# Single and paired changes in a nanobody against a Streptomyces tetratricopeptide repeat protein

Target, a tetratricopeptide repeat protein from Streptomyces: MSFAVSPGCALALDPGHASAYASRGVAHHRLGHRDRALADLDRALELNPSYAWARERRDAVVRDRDG

Starting nanobody, numbered sequentially along the chain: QVQLQESGGGLVQAGGSLRLSCAASGSISSLAIGTWYRQAPGKQREWVATMLSPSEIKYASSVEGRFTLSRDNAKNTVYLQMNSLKPEDTAVYYCNLLDGGGEYWGQGTQVTVSS

Here is the predicted structure of the unmutated complex.
């Protein structure tokens, strides 16, 4: 495991950014902007891998895209 | 315990202007996503505008060019400036703030546009 995973430590100091990405992703999904929604939700989960709400929202976007 | 207080609604003649305010009491992120919806009697709630970021704001086609969404982070307040109002803009307007897993709604403010 390389130290390139260090962004997780920076996330612990700035959790509002993960929340902001997740919120914007949900907003994009509601507006029908599916690709932007996934990008923002992926970014939220990159910043906070344990973010259950964002993961649930991302899964919902994936289901809509396939369906 | 975030609460939203909407204000600025009222009765206005067609062609007039109103500015709606949505003030958050309590702790809410300056990065929260602000959205306005409206609901006229007997109709489904309709999306009006969303501030995705300070530089990316989306509007419903029915209001684009007439309505402007803005934010004052120091006051934890989102504004909807409504110009060139039309009778079809008559509705209860609802503010929505989305802050991660927290979603907050105001109680609504009536806007009535007389012809």
């Amino acid at each position: 495991m390389s130290f390139a995973v260090s962004p997780g430590c920076a996330l612990a100091l700035d959790p509002g950014h993960a929340s902001a990405y997740a919120s914007r992703g949900v907003a994009h999904h509601r507006l029908g902007h599916r690709d932007r929604a996934l990008a923002d939700l992926d970014r939220a989960l990159e910043l906070n891998p344990s973010y259950a709400w964002a993961r649930e929202r991302r899964d919902a976007v994936v289901r809509d895209r396939d369906g | 315990q975030v609460q939203l207080q909407e204000s600025g609604g009222g009765l206005v003649q067609a062609g007039g202007s109103l500015r709606l305010s949505c003030a958050a009491s309590g702790s809410i992120s300056s990065l929260a996503i602000g959205t306005w919806y409206r609901q006229a009697p007997g109709k489904q709630r309709e999306w009006v505008a969303t501030m995705l970021s300070p530089s990316e704001i989306k509007y419903a086609s029915s209001v684009e060019g007439r309505f402007t969404l803005s934010r004052d982070n120091a006051k934890n307040t989102v504004y909807l400036q409504m110009n060139s109002l039309k009778p079809e803009d008559t509705a209860v307007y609802y503010c929505n703030l989305l802050d991660g897993g927290g979603e907050y709604w105001g109680q609504g403010t009536q806007v009535t546009v007389s012809s």

All structures and binding outcomes here are computed predictions, not measurements.

## 1. G to V at position 34

Binder G34, in CDR1, makes no lasting target contact. The takeaway for valine is that predicted binding holds steady. V34 does not engage the target either, and the starting design remains the baseline.

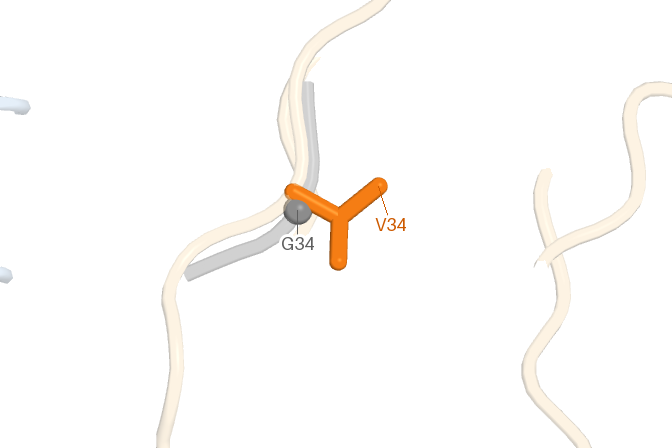
G to V at position 34, with the old residue gray and the new orange; target residues, blue elsewhere, are too distant to draw. The close-ups each come from a single predicted structure, whose polar contacts are dashed; the discussion ignores those that don't recur across predictions.

## 2. N to E at position 96

Binder N96, in CDR3, grazes target R30. On the matter of glutamate here, predicted binding is essentially unaffected. Salt bridges form from binder E96 to target R30 and binder E103 to target R57, but binder L98 trades target S23 and W53 for A27. These shifts may cancel, and the change is dropped.

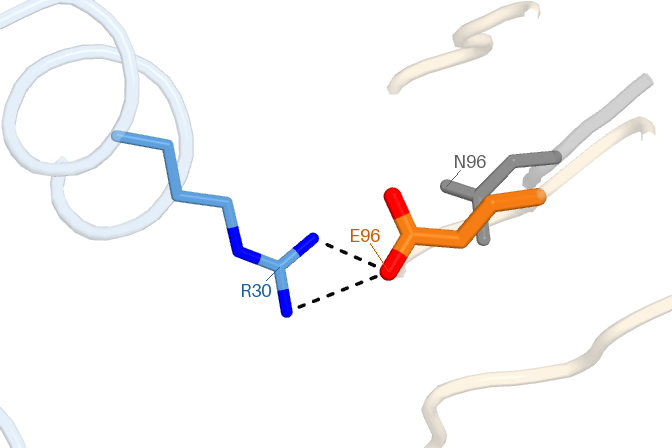
N to E at position 96, beside target R30.

## 3. K to E at position 58 and D to E at position 99

Binder K58, in CDR2, rests against target L31 near the positive R36, while binder D99, in CDR3, skims target S19 and S23. The consequence of the pair is strengthened predicted binding, and both enter the baseline. E58 lightly touches target L31 and H33, and E99 keeps the same marginal contacts. Relief of charge repulsion is plausible, though this step cannot separate the changes.

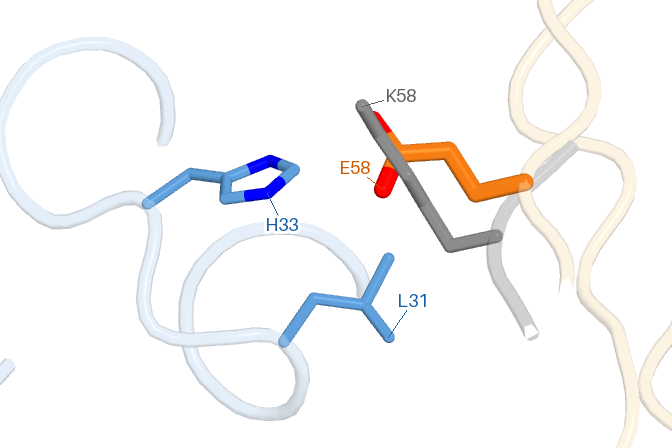
K to E at position 58, with target L31 and H33.

## 4. L to R at positions 31 and 52

Binder L31, in CDR1, contacts target A20, and binder L52, in CDR2, lies against target R24, A27, H28 and L31. The takeaway for the two arginines is that predicted binding deteriorates sharply. No reliable complex emerges, perhaps because positive charge suits this arginine-rich surface poorly. Both leucines stay.

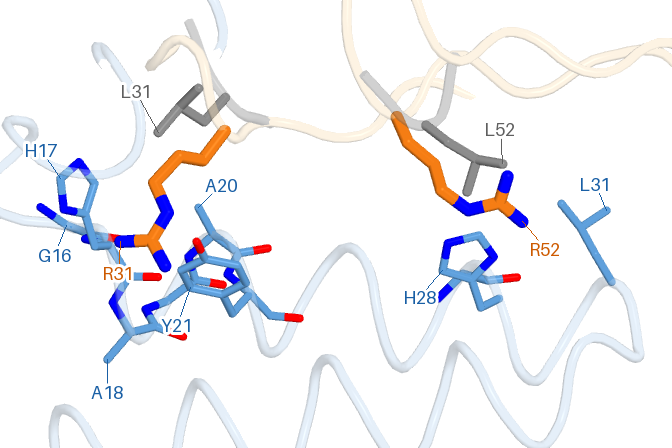
L to R at positions 31 and 52, overlaid on the baseline pose near target A20, A27, H28 and L31.

## 5. G to Y at position 100

The backbone of binder G100, in CDR3, hydrogen-bonds to target S19 and S23. As for tyrosine, predicted binding suffers. Only the bond to S19 survives, suggesting that glycine lets the loop fit closely against the helix. G100 is retained.

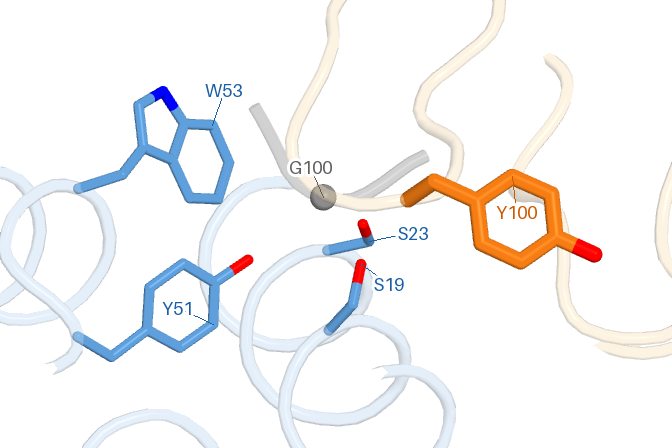
G to Y at position 100, with target S19, S23, Y51 and W53.

## 6. I to T at position 33

Binder I33, in CDR1, sits against target S23 and R24. The consequence of threonine is greatly weakened predicted binding. The variant cannot be placed with confidence, possibly because a smaller, polar side chain fills this site poorly. The baseline stands.

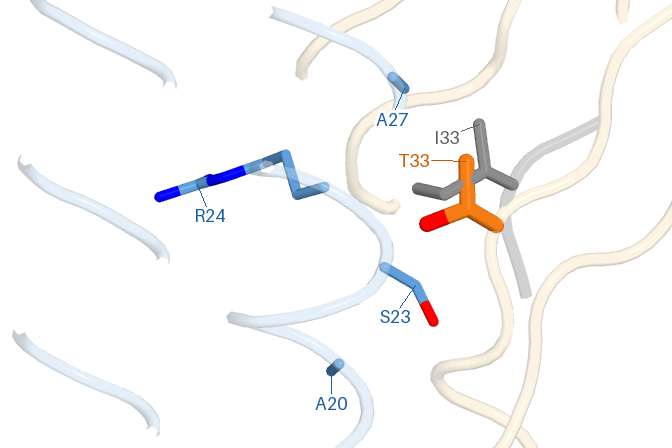
I to T at position 33, with target A20, S23, R24 and A27.

## 7. N to K at position 96

Binder N96 makes only glancing contact with target R30. The takeaway for lysine is that predicted binding deteriorates severely. No dependable pose is found, and N96 stays. Since glutamate is tolerated here, repulsion from target R30 is a likely cause.

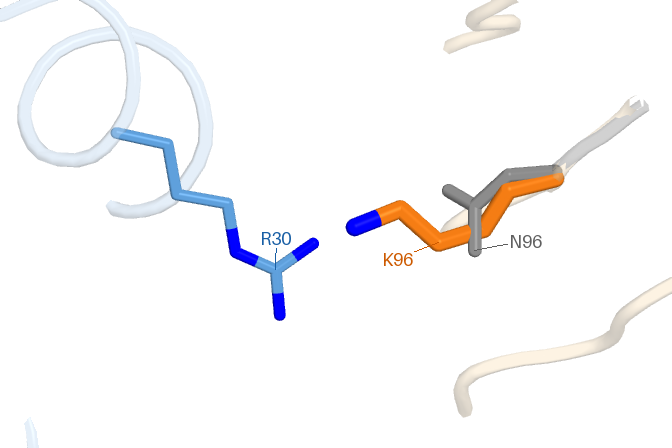
N to K at position 96, overlaid on the baseline pose beside target R30.

## 8. L to R at position 52

Binder L52 nestles among target R24, A27, H28 and L31. On the matter of this arginine alone, predicted binding suffers greatly. Again no reliable complex forms, so this change could account for step 4, leaving the effect of arginine at binder position 31 unresolved. The retained leucine probably supplies nonpolar packing where a positive charge is unwelcome.

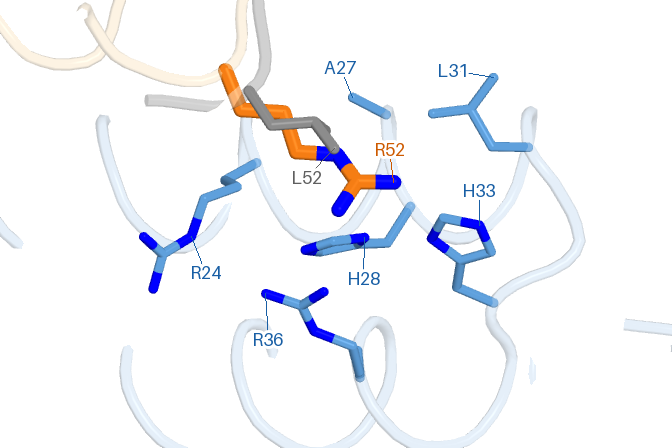
L to R at position 52, overlaid on the baseline pose among target R24, A27, H28, L31, H33 and R36.

## 9. L to W at position 31

Binder L31 touches only target A20. The consequence of tryptophan is strengthened predicted binding, and W31 joins the baseline. It spans target S19, A20 and S23, while binder I33 gains target A27 and binder E58 settles against target L31. The broad ring likely covers more of the helix than leucine can.

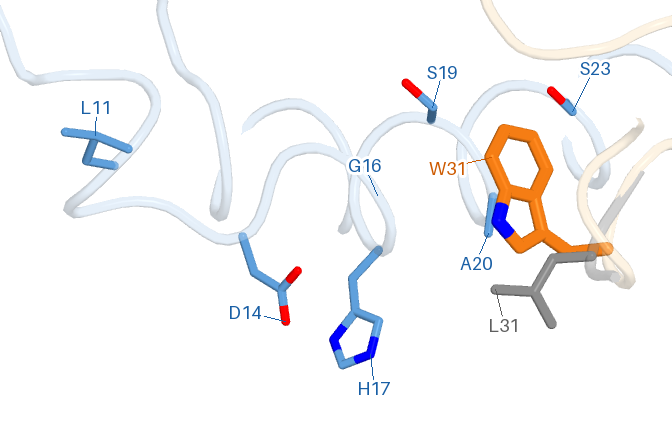
L to W at position 31, with nearby target residues including S19, A20 and S23.

## 10. T to I at position 50

Binder T50, in CDR2, leans on target L31. The takeaway for isoleucine is that predicted binding deteriorates sharply, so T50 stays. I50 reaches both target A27 and L31, and the contacts alone do not explain the loss. Crowding or removal of the hydroxyl may contribute.

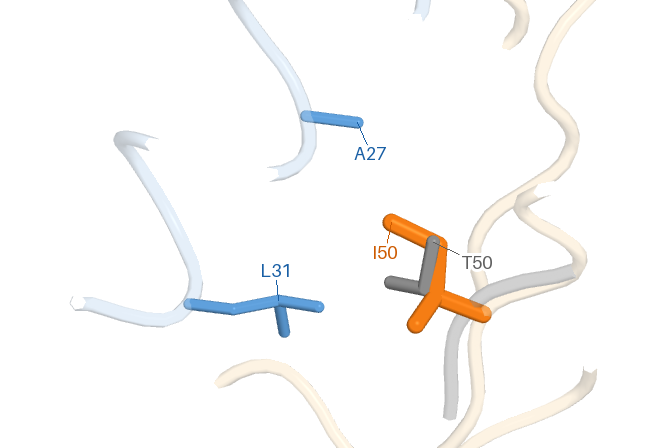
T to I at position 50, with target A27 and L31.

## 11. E to K at position 58

Binder E58 now lies against target L31 and H33. As for restoring lysine, predicted binding suffers. K58 keeps only the contact with target L31. This reversal isolates one change from step 3 and supports keeping E58, whose negative charge probably better suits the surroundings of target R36.

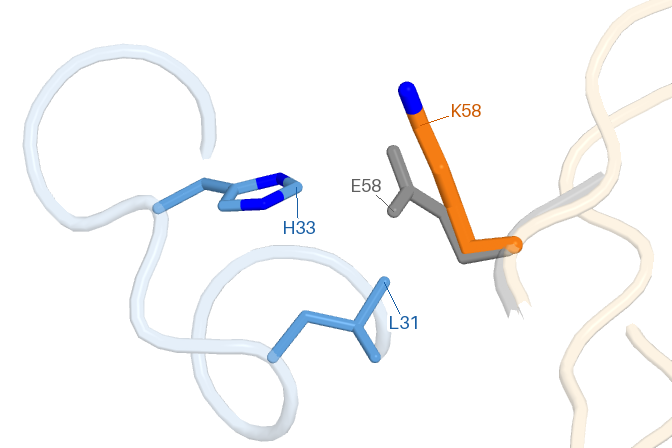
E to K at position 58, with target L31 and H33.

## 12. I to H at position 33

Binder I33 contacts target S23, R24 and A27. The consequence of histidine is greatly weakened predicted binding. The variant finds no convincing placement and is discarded. A flat, polar ring seems a poor substitute for the branched hydrocarbon.

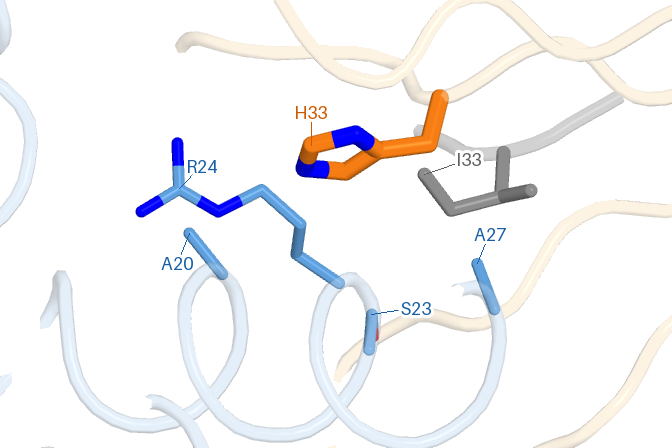
I to H at position 33, with target A20, S23, R24 and A27.

## 13. W to D at position 31

Binder W31 covers target S19, A20 and S23. The takeaway for aspartate is that predicted binding deteriorates. D31 reaches only target A20, binder G100 loses its hydrogen bond to target S23, and binder L98 exchanges target W53 for A27. Tryptophan, which stays, may help seat CDR3 as well as cover the helix.

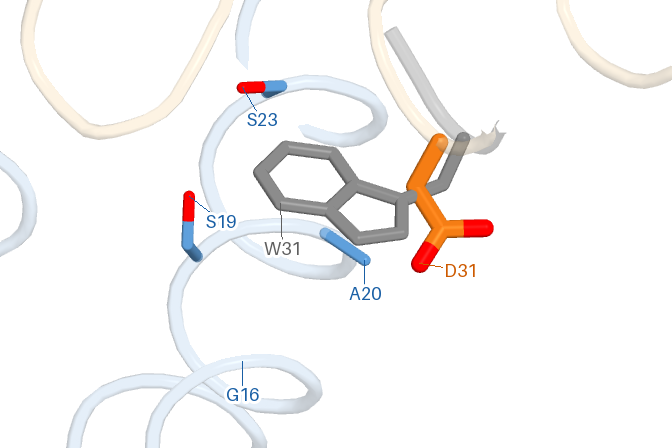
W to D at position 31, with target G16, S19, A20 and S23.

## 14. I to T at position 33, alongside binder W31

Binder I33 meets target S23, R24 and A27 in the present baseline. On the matter of threonine in this setting, predicted binding again suffers greatly. T33 loses target R24, binder W31 loses target S23, and binder L98 moves from target W53 to A27 and R30. Isoleucine is kept and appears to support the packing around it.

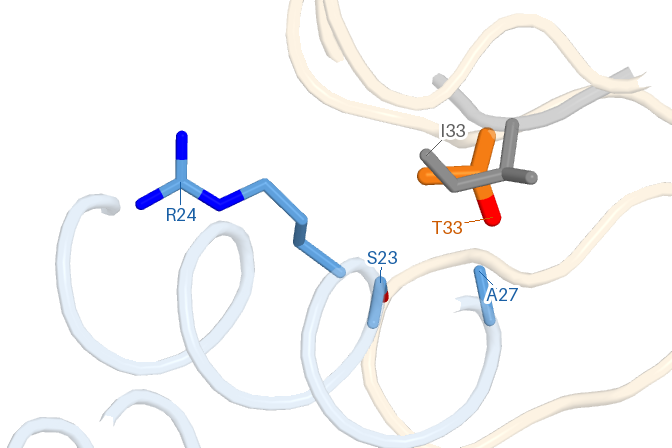
I to T at position 33, with target S23, R24 and A27.

## 15. G to W at position 101

Binder G101, in CDR3, brushes target Y51 and W53. The consequence of tryptophan is weakened predicted binding, and the baseline is unchanged. W101 lies against target S19 instead, suggesting that it is too bulky to fit beside the aromatic pair.

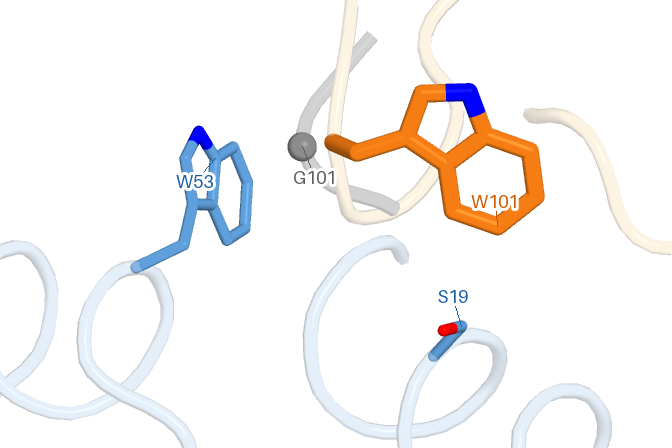
G to W at position 101, with target S19 and W53.

## 16. G to S at position 101

Binder G101 still only skims target Y51 and W53. The takeaway for serine is that predicted binding improves, and S101 enters the baseline. It contacts target W53, which binder L98 gives up. A small side chain may fill this gap without crowding, although the contact exchange alone does not explain the gain.

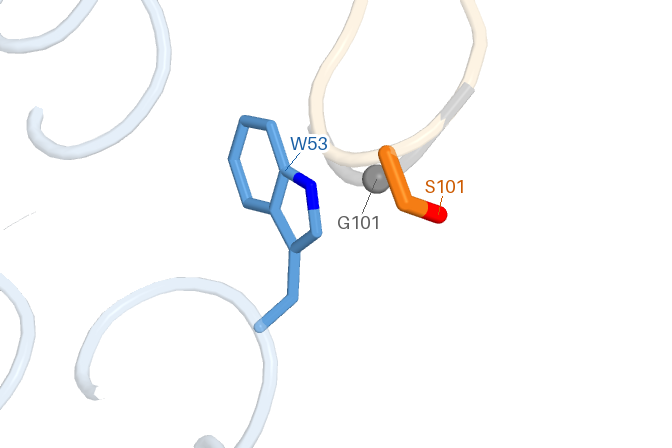
G to S at position 101, beside target W53.

## 17. L to Y at position 98

Binder L98, in CDR3, rests on target S23 and V26. As for tyrosine, predicted binding suffers greatly, and L98 stays. Y98 contacts target V26, A27 and R30 and hydrogen-bonds to the backbone of A27, but both it and binder W31 lose target S23. The larger ring may disturb a fit that matters more than the new bond.

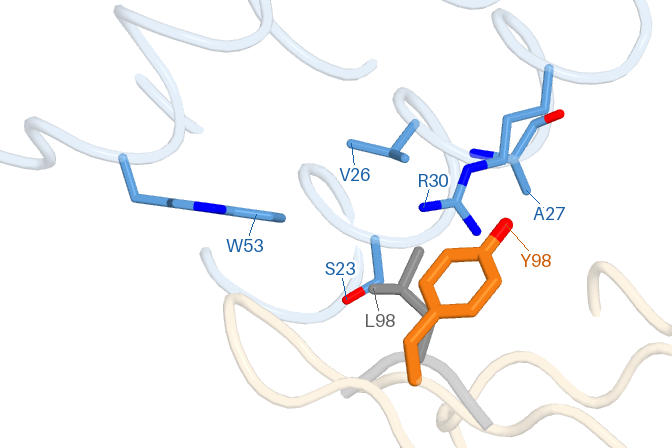
L to Y at position 98, with target S23, V26, A27, R30 and W53.

## The resulting design and what the target favors

The best design is the baseline from step 16: QVQLQESGGGLVQAGGSLRLSCAASGSISSWAIGTWYRQAPGKQREWVATMLSPSEIEYASSVEGRFTLSRDNAKNTVYLQMNSLKPEDTAVYYCNLLEGSGEYWGQGTQVTVSS

It carries L to W at position 31, K to E at position 58, D to E at position 99 and G to S at position 101. Its predicted binding is far better than that of the starting design, with moderate confidence in the modelled interface.

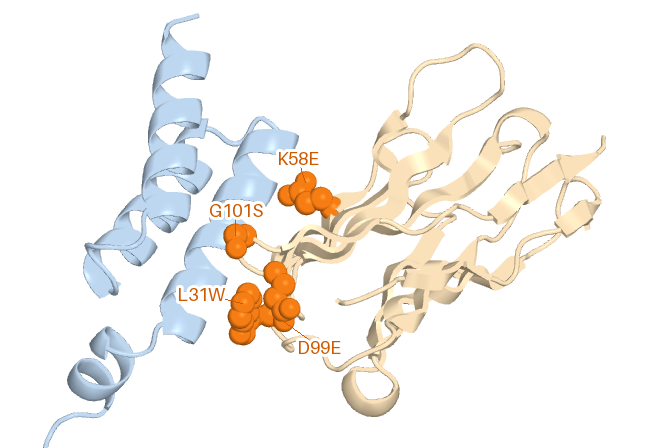
The whole complex, with the target pale blue, the binder pale orange and side chains that differ from the start as orange spheres.

The predictions favor well-fitted nonpolar packing along the target helix from S19 to L31. On the binder, this means a broad aromatic at position 31 and aliphatic side chains at I33, L52 and L98, with W47 and T50 against target L31. Small residues suit the CDR3 loop, where binder G100 hydrogen-bonds through its backbone to target S23 and binder S101 meets target W53.

Acidic residues around this core complement the target's positive charge. Binder E56 pairs with target R36, binder E103 pairs with target R30, and glutamate is preferred to lysine at position 58. An extra salt bridge from position 96 brings no clear gain, however, and binder E99 is never tested alone.

The predictions disfavor positive charge at binder positions 52, 58 and 96, polar replacements at 33, aspartate at 31, and large aromatics at 98, 100 and 101. Isoleucine at 50 and tyrosine at 98 both show that added contacts can accompany much weaker predicted binding.